# Reading a minibinder's interface with a GST N-terminal domain-containing protein

Our target was a GST N-terminal domain-containing protein from Suessiales, with this sequence: MRSSLFRAAAAATGEPRLRLYQYAICPFCNKTKAALDFLRVPYSTVEVDPMTRSQIKFSKDYKKVPIAQFHDGAVVGGSTEIVDMVLKESPSSDLSAVDTAHFVSDEARKWNTWCDEKFAVCVYPNITRSVSECWQALAYLHKCPEFSLPRVLLTRGLGALGMAAAHGKIKKKYNMTDEREALYSAVDVWVTEVGDKQFRGGDRPDLSDLAVFGCVRGISSMPLHADMLSHKGFGPWYQRMSQALAAQARLAAAGRA

Our starting binder, a 63-residue minibinder with three helices, read: SVFDVVFALLDLAAGGYSDDEVAFVRYQLRLLRDADAGDRDALHAIANIMLERVFGVEDDDDN

Predicted structure:
Amino acid sequence: MRSSLFRAAAAATGEPRLRLYQYAICPFCNKTKAALDFLRVPYSTVEVDPMTRSQIKFSKDYKKVPIAQFHDGAVVGGSTEIVDMVLKESPSSDLSAVDTAHFVSDEARKWNTWCDEKFAVCVYPNITRSVSECWQALAYLHKCPEFSLPRVLLTRGLGALGMAAAHGKIKKKYNMTDEREALYSAVDVWVTEVGDKQFRGGDRPDLSDLAVFGCVRGISSMPLHADMLSHKGFGPWYQRMSQALAAQARLAAAGRA
Amino acid sequence: SVFDVVFALLDLAAGGYSDDEVAFVRYQLRLLRDADAGDRDALHAIANIMLERVFGVEDDDDN
Repeated sequence: MRSSLFRAAAAATGEPRLRLYQYAICPFCNKTKAALDFLRVPYSTVEVDPMTRSQIKFSKDYKKVPIAQFHDGAVVGGSTEIVDMVLKESPSSDLSAVDTAHFVSDEARKWNTWCDEKFAVCVYPNITRSVSECWQALAYLHKCPEFSLPRVLLTRGLGALGMAAAHGKIKKKYNMTDEREALYSAVDVWVTEVGDKQFRGGDRPDLSDLAVFGCVRGISSMPLHADMLSHKGFGPWYQRMSQALAAQARLAAAGRA
Repeated sequence: SVFDVVFALLDLAAGGYSDDEVAFVRYQLRLLRDADAGDRDALHAIANIMLERVFGVEDDDDN
């Protein structure tokens, strides 16, 4: 049940329209955040403790992240489902800068599904190849004000060892022998689809562009991020996406003034 | 040992957990210790917990 205090605060101050329950390193959470940033939808985040998942116990039907709790009380799980709810619930005047038919066209949805099935699934295997890499991947926990330092160190340590232990099982689940090769094969497919266009969506990003961008932005703390950006086809596309997101951020800031 | 430090961290962090959460975190820490000592069942158990909780997939034991 939504808190009346949350609703009152959002109405009075123009506060976040939804609360996003997440792991900050999760590719599906970062797909969602990239889309929300582009759409200029304000949101707040709740960091879920991966060892307990106590922050999402209220969710009875959906046990994964992301989960969004909207201002009107709706609870929606899943990256695409959250974006769809945002597009459905927003007045057309609030989204007048975004051509919805283009943003979620049949092609945008096709390639968003491709991202979920072929690209996003490569993220965890490529950042969990050793205990040291897992430890680095969990560095974001230090930025979470909800967790005390002992809790951060415990969660990071237990999580790093547990993720390293699970690495072989996740590769087996996705039928991956070489996780780096699988990732760069998917990168090559994406680069080919973008082709000579500014974005996969043509002159403007669509849902699929934000999906792939979000997956990569979410691992910006990892050495892999710089390596991916050095790819001659992928790097330039990623830079154009960064510029597009920066332009939307400037518009969001101007609107608040 | 490294596990002595980790168990001490749990004691310091316990105020931020419910009793059930402390018990579950302690259980996971014991699985890691037993796996480090060569217990293959403990290794599979902690890996399956992470597969479900972090990666969002269920263990496929029927393979």

Every structure and effect described here came from computational prediction, and no binding was measured.

Let's walk around the site. Much of it was a helical stretch of the target, running from Pro150 and Arg151, past the hydrophobic Leu154, Leu158 and Leu161, to Ala166, Lys169 and Ile170. Beside it lay a target loop carrying Met51, Thr52 and Arg53. Binder helix 1 sat at the Pro150 end, helix 2 bridged the leucines and the loop, and helix 3 reached from that loop across to Ile170, with an acidic tail trailing after it. Each design was made from the best one so far, the working design, and compared with it.

## The helical face

Y17F+L32G was computed to be strongly unfavorable. In the starting binder, Tyr17, in the loop after helix 1, rested against the target's Thr52, Arg151 and Leu154, while Leu32 on helix 2 covered the target's Leu158 and Leu161. The edited binder could not be placed reliably, so we had no new contacts to read. Phenylalanine removed only a hydroxyl, whereas glycine removed a whole hydrophobic side chain and may have loosened the helix. Either could have mattered, since they were not tried separately.

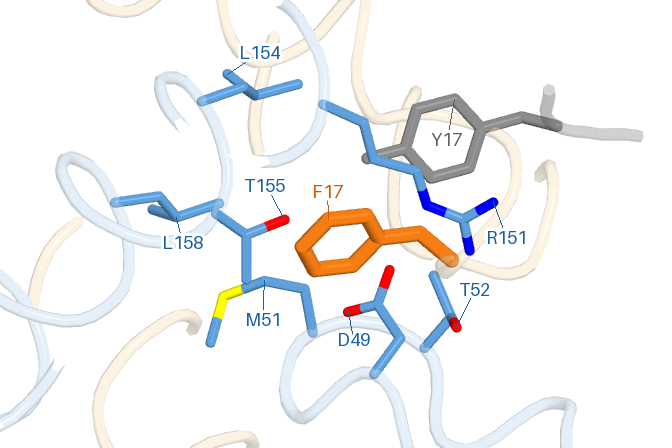
Y17F overlaid on the earlier pose, with the old side chain in gray, the new one in orange, and target residues including Thr52, Arg151 and Leu154 in blue. Throughout, dashed lines are the polar contacts of just the one model drawn; a bond that most other predictions lack is treated as absent in the text.

On helix 3, I46V+A47F brought a large predicted loss. Binder Ile46 had only grazed the target's Gly162 and Ala165, but binder Ala47 had nestled against the target's Ala165, Ala166 and Lys169. No dependable arrangement of the complex emerged afterward. A rigid aromatic ring may have been hard to fit so close to the target helix, although we could not rule out a cost from trimming the isoleucine.

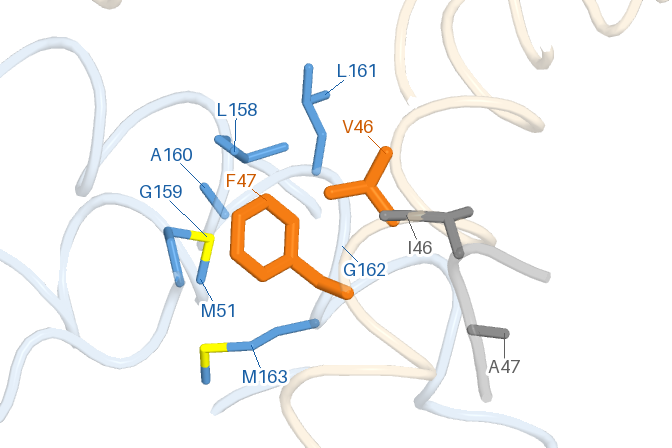
I46V+A47F overlaid on the earlier pose, near target Met51, Leu158, Leu161, Gly162 and Met163.

A single edit, F55V, also gave a large predicted loss. At the end of helix 3, binder Phe55 had reached among the target's Tyr124, Thr128, Met163, Ala166 and Ile170. With valine there, the binder's position became uncertain. Notice that valine is hydrophobic too. The likely problem was reach, because a short, branched side chain could hardly span the patch that the ring had covered.

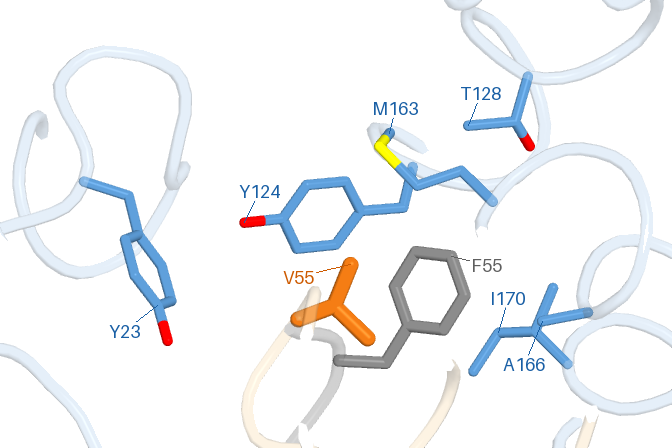
F55V overlaid on the earlier pose, among target Tyr124, Thr128, Met163, Ala166 and Ile170.

The next design, A13W+I46Q, was computed to be highly unfavorable. Ala13 on binder helix 1 had sat directly against the target's Pro150 and Arg151, while binder Ile46 lay at the fringe of the interface. The prediction offered no trustworthy complex for this pair. Tryptophan may have crowded a spot suited to a methyl group, or the polar glutamine may have disturbed the binder's own packing.

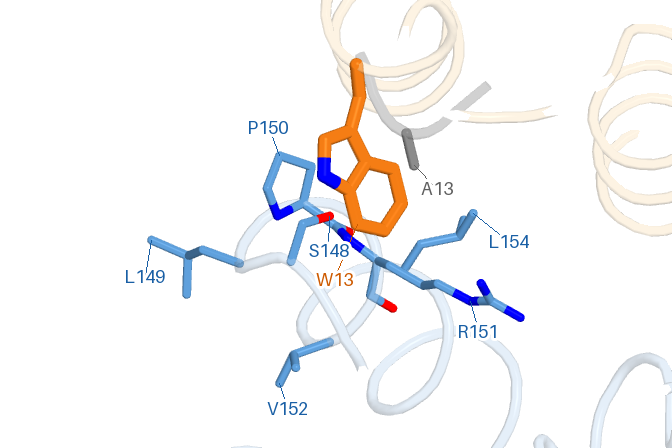
A13W overlaid on the earlier pose, beside target Ser148, Pro150, Arg151 and Leu154.

With L51P, the predicted loss was again large. Binder Leu51 had leaned on the target's Lys169 and Ile170 from within helix 3, and the proline variant found no convincing seat on the target. Proline lacks the amide hydrogen that a helix uses for its backbone hydrogen bonds, so it plausibly bent this helix as well as removing the leucine's contacts.

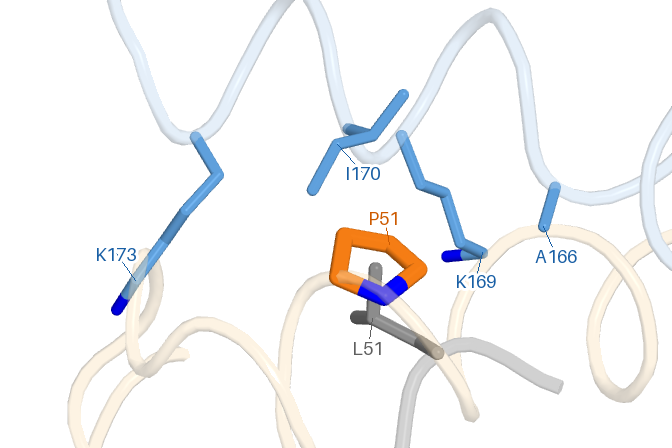
L51P overlaid on the earlier pose, facing target Ala166, Lys169, Ile170 and Lys173.

Q28E+H44Y was computed to be very unfavorable too. On helix 2, binder Gln28 had hydrogen-bonded to the backbone of target Met51 and touched target Leu158. On helix 3, binder His44 had lain against target Lys169 and hydrogen-bonded to it. The new complex was too uncertain to inspect. Charged glutamate cannot donate a hydrogen bond as glutamine can, which offered one explanation, and the bulkier tyrosine offered another. The starting binder remained our working design.

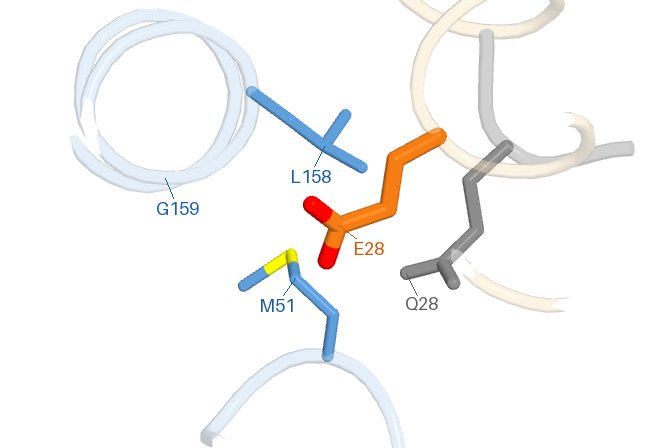
Q28E overlaid on the earlier pose, with target Met51, Leu158 and Gly159.

## The tip of helix 3 and the tail

V57M left the prediction essentially unchanged. Binder Val57, just beyond helix 3, had touched target Ile170, whereas methionine kept no consistent contact. Elsewhere, binder Asn48 met target Lys169, and binder Val54 parted from target Tyr124. These shifts may have offset one another, or the valine's contact may have counted for little. The edit was not kept.

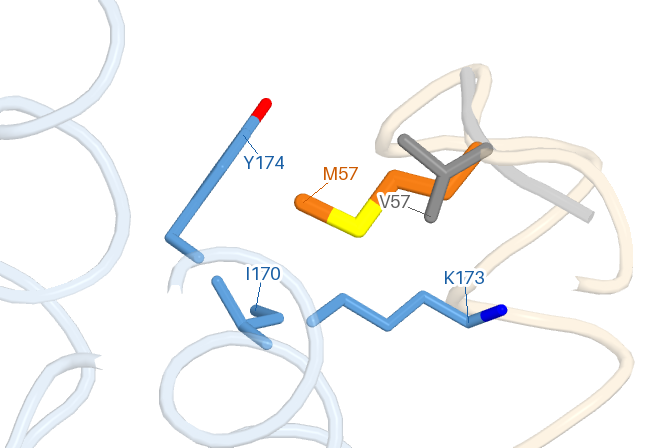
V57M with target Ile170, Lys173 and Tyr174.

E52N was likewise computed to be neutral. Glu52 on binder helix 3 had scarcely reached target Arg53, and asparagine formed a hydrogen bond to it. The backbone of binder Val54 also gained a hydrogen bond to target Tyr124. Why was there no benefit? Polar groups must give up water to pair with each other, and the exchange may have been about even. Glu52 stayed in the working design.

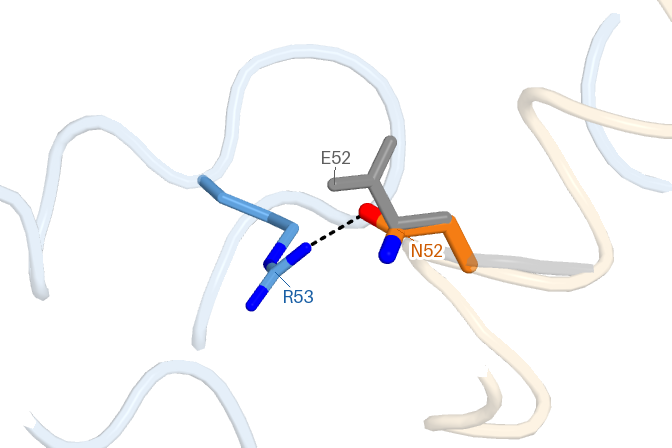
E52N beside target Arg53.

D59G produced a predicted gain and became the working design. Neither aspartate nor glycine at this tail position held a lasting contact with the target, so the contacts did not explain the result. Removing a charge from an acidic tail, or freeing its backbone, might have helped, but that was conjecture.

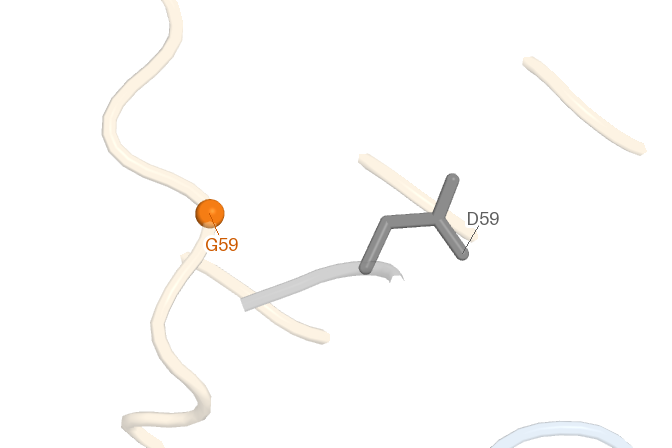
D59G, with the earlier binder overlaid on the new pose and no target residue near enough to draw.

R53P, made on that new background, was computed to be strongly unfavorable. Keep the two arginines apart here: the binder's Arg53, on helix 3, had lain against the target's Arg53 despite their like charges, while its backbone hydrogen-bonded to target Tyr23. Proline still touched the target arginine and removed the repulsion, but the bond to Tyr23 disappeared. New contacts from binder Glu21 to the target's Thr52, Ser54 and Arg151 did not compensate. Backbone geometry probably mattered more here than relieving the charge, and the edit was dropped.

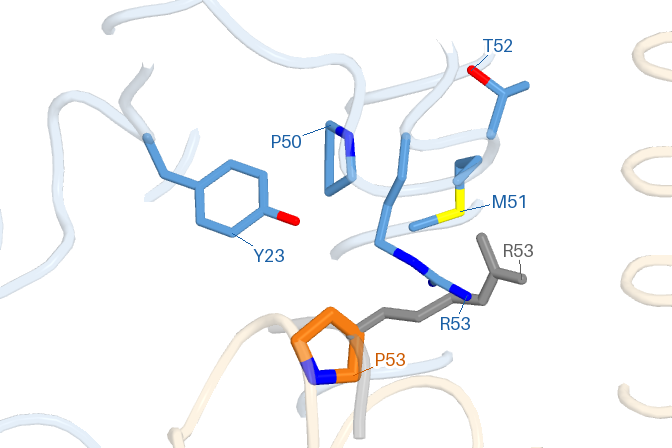
R53P near target Tyr23, Met51, Thr52 and Arg53.

## The target's Met51 loop and Arg151 edge

E21D+V25L was computed to be favorable, and both edits, on helix 2, were carried forward. Binder Asp21 kept the glutamate's contact with target Thr52 and its salt bridge to target Lys57, but gave up a hydrogen bond to target Ser54. Binder Val25 had touched target Leu154, and the longer leucine reached the target's Met51 and Thr52 instead.

The changes spread further. Binder Met50 picked up target Ala166, and binder Asp60 formed a salt bridge with target Lys173, while the binder's Leu29, Val54 and Phe55 lost contact with the target's Leu154, Tyr124 and Ala166, respectively. Leucine may have fitted the loop better, and it generally suits helices better than valine, but the gain belonged to the pair.

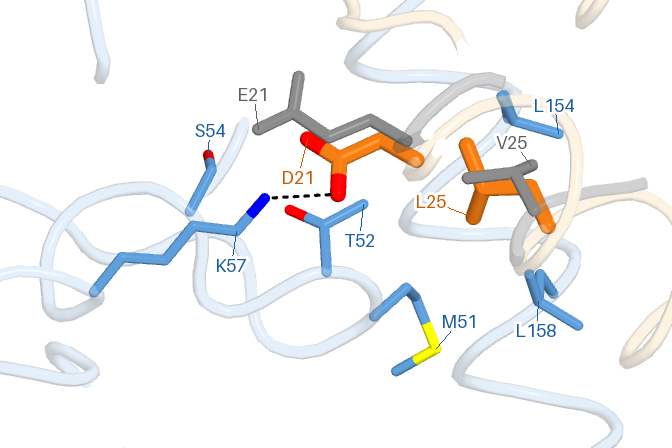
E21D+V25L with target Met51, Thr52, Ser54, Lys57 and Leu154.

A further predicted gain came from G16E, which joined the working design. At the end of helix 1, binder Gly16 had offered only a backbone hydrogen bond to target Arg151. Glutamate lay against that arginine and hydrogen-bonded to both the side chain and the backbone of target Ser148. Binder Tyr17 also gained a hydrogen bond to target Arg151, and binder Val57 made contact with target Ile170. An acidic side chain seemed well matched to this edge, where hydrogen-bond donors stood beside a positive charge.

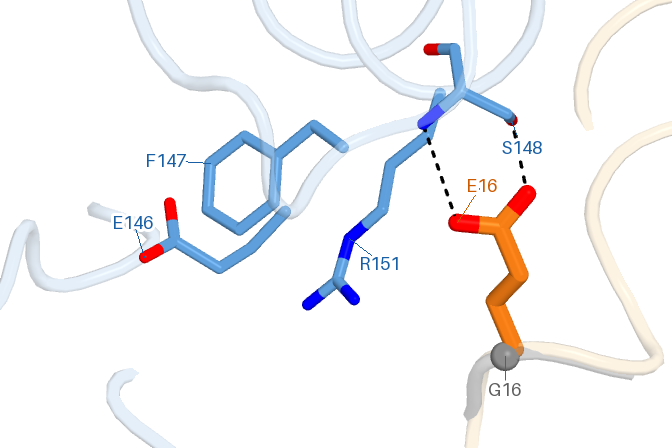
G16E with target Glu146, Phe147, Ser148 and Arg151.

## The target's helical stretch and its flanks

V6L+A47Q was computed to be favorable, and we carried both edits on. On helix 1, binder Val6 had only brushed the target's Leu154 and Leu158, whereas leucine settled against the target's Leu154 and Gly157. On helix 3, binder Gln47 preserved alanine's contacts with the target's Ala166 and Lys169, and added hydrogen bonds to that lysine and to the backbone of target Ala165. Binder Leu43 lost its contact with that alanine.

Recall that phenylalanine at position 47 had been part of a large predicted loss. Evidently the position could accept something bigger than alanine, perhaps provided it was flexible and polar. We could not divide the credit between Leu6 and Gln47.

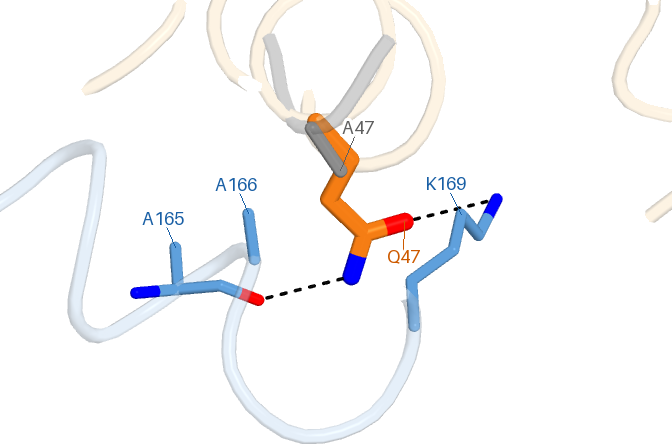
A47Q facing target Ala165, Ala166 and Lys169.

F55M made no appreciable difference to the prediction. Methionine retained the ring's contacts with the target's Tyr124, Met163 and Ile170, though not with Thr128. The backbone of binder Val54 gained a hydrogen bond to target Tyr124, and binder Met50 drew away from target Ala166. Set beside the valine result, this suggested that the patch needed a long hydrophobic side chain, which did not have to be aromatic. The working design kept Phe55.

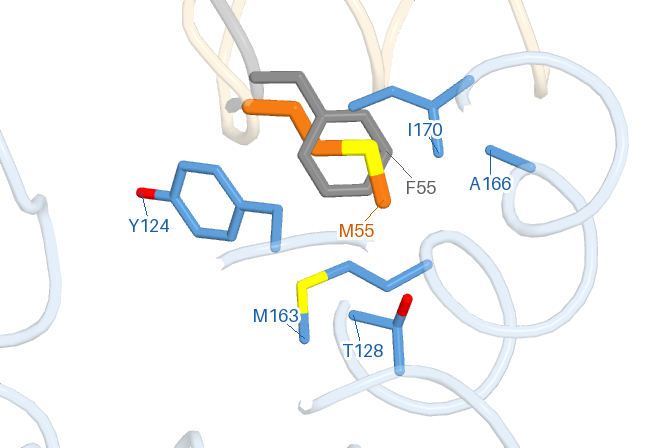
F55M among target Tyr124, Thr128, Met163, Ala166 and Ile170.

For R53N, there was neither a predicted gain nor a loss, and the edit was left out. Asparagine gave up the binder arginine's hydrogen bond to the backbone of target Thr52, but replaced the like-charge encounter with a hydrogen bond to target Arg53. Binder His44 also bonded to target Lys169, and binder Met50 touched target Met163. Unlike proline, asparagine preserved the backbone hydrogen bond to target Tyr23, supporting the idea that this position worked mainly through its backbone.

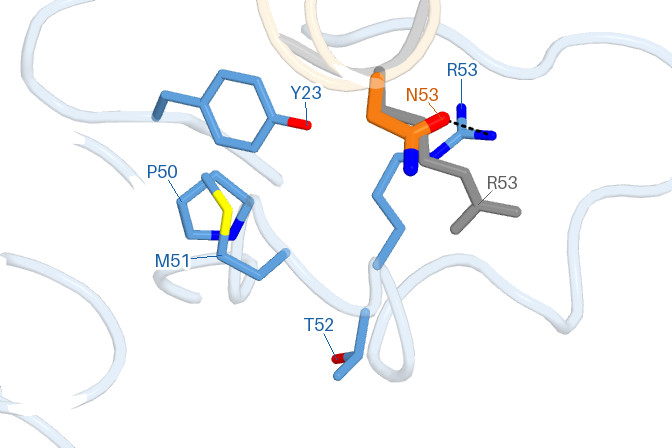
R53N near target Tyr23, Met51, Thr52 and Arg53.

M50F+G56Q was computed to be about level with the working design. Binder Met50 had touched the target's Met51, Gly162 and Ala166. Phenylalanine left Ala166 but spread onto the target's Leu158, Gly159 and Met163. Just past helix 3, binder Gln56 exchanged glycine's backbone hydrogen bond to target Lys64 for a bond to the backbone of target Val65, and lay against both residues and target Tyr23. The binder's Phe3 and Phe55 also picked up target Leu161 and Ala166, respectively. The extra contact brought no predicted benefit, for reasons the structure did not reveal, and neither edit was kept.

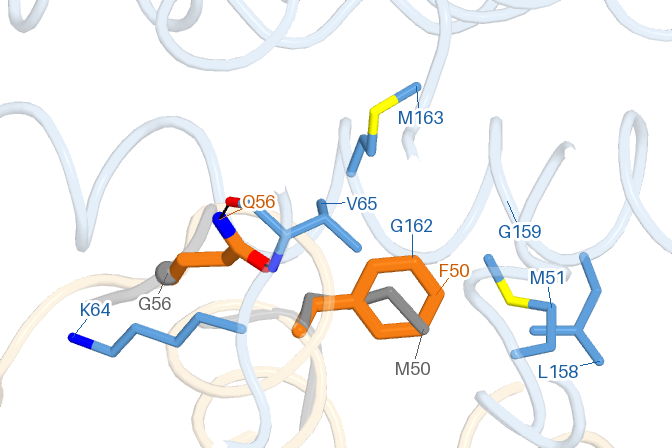
M50F+G56Q with target Met51, Lys64, Val65, Leu158, Gly162 and Met163.

## The whole interface

The best design overall carried V6L+G16E+E21D+V25L+A47Q+D59G. It showed a large predicted gain over the start, and its interface was modelled with confidence.

Its sequence was: SVFDVLFALLDLAAGEYSDDDVAFLRYQLRLLRDADAGDRDALHAIQNIMLERVFGVEGDDDN

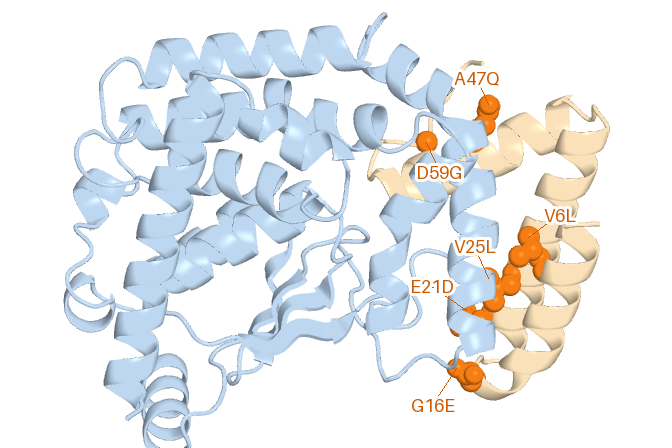
The whole final complex, with the target in pale blue, the binder in pale orange, and side chains that differ from the start as orange spheres.

So what did this target want? The predictions favored a hydrophobic center, with the binder's Leu6, Leu9, Leu10, Leu29 and Leu32 covering the surface around target Leu154 and Leu158, and binder Leu25 reaching target Met51. On helix 3, they favored keeping binder Leu51 against target Ile170 and a long hydrophobic side chain, phenylalanine or methionine, at position 55.

Around that center, they favored polar partners: binder Glu16 at target Ser148 and Arg151, where the final model also showed a salt bridge, binder Asp21 at target Lys57, and glutamines at binder positions 28 and 47 bonding to the target's backbone. Of these, only Glu16 was tested alone. Glycine at binder position 59 was favored too, without a visible reason.

The predictions argued against proline at binder positions 51 and 53 and a short side chain at 55. Less directly, because the edits came in pairs, they cautioned against bulky rings at 13 and 47, glycine at 32 and a negative charge at 28. They favored intact helices and side chains matched to their patch in reach and polarity, and added contacts alone did not guarantee a predicted gain.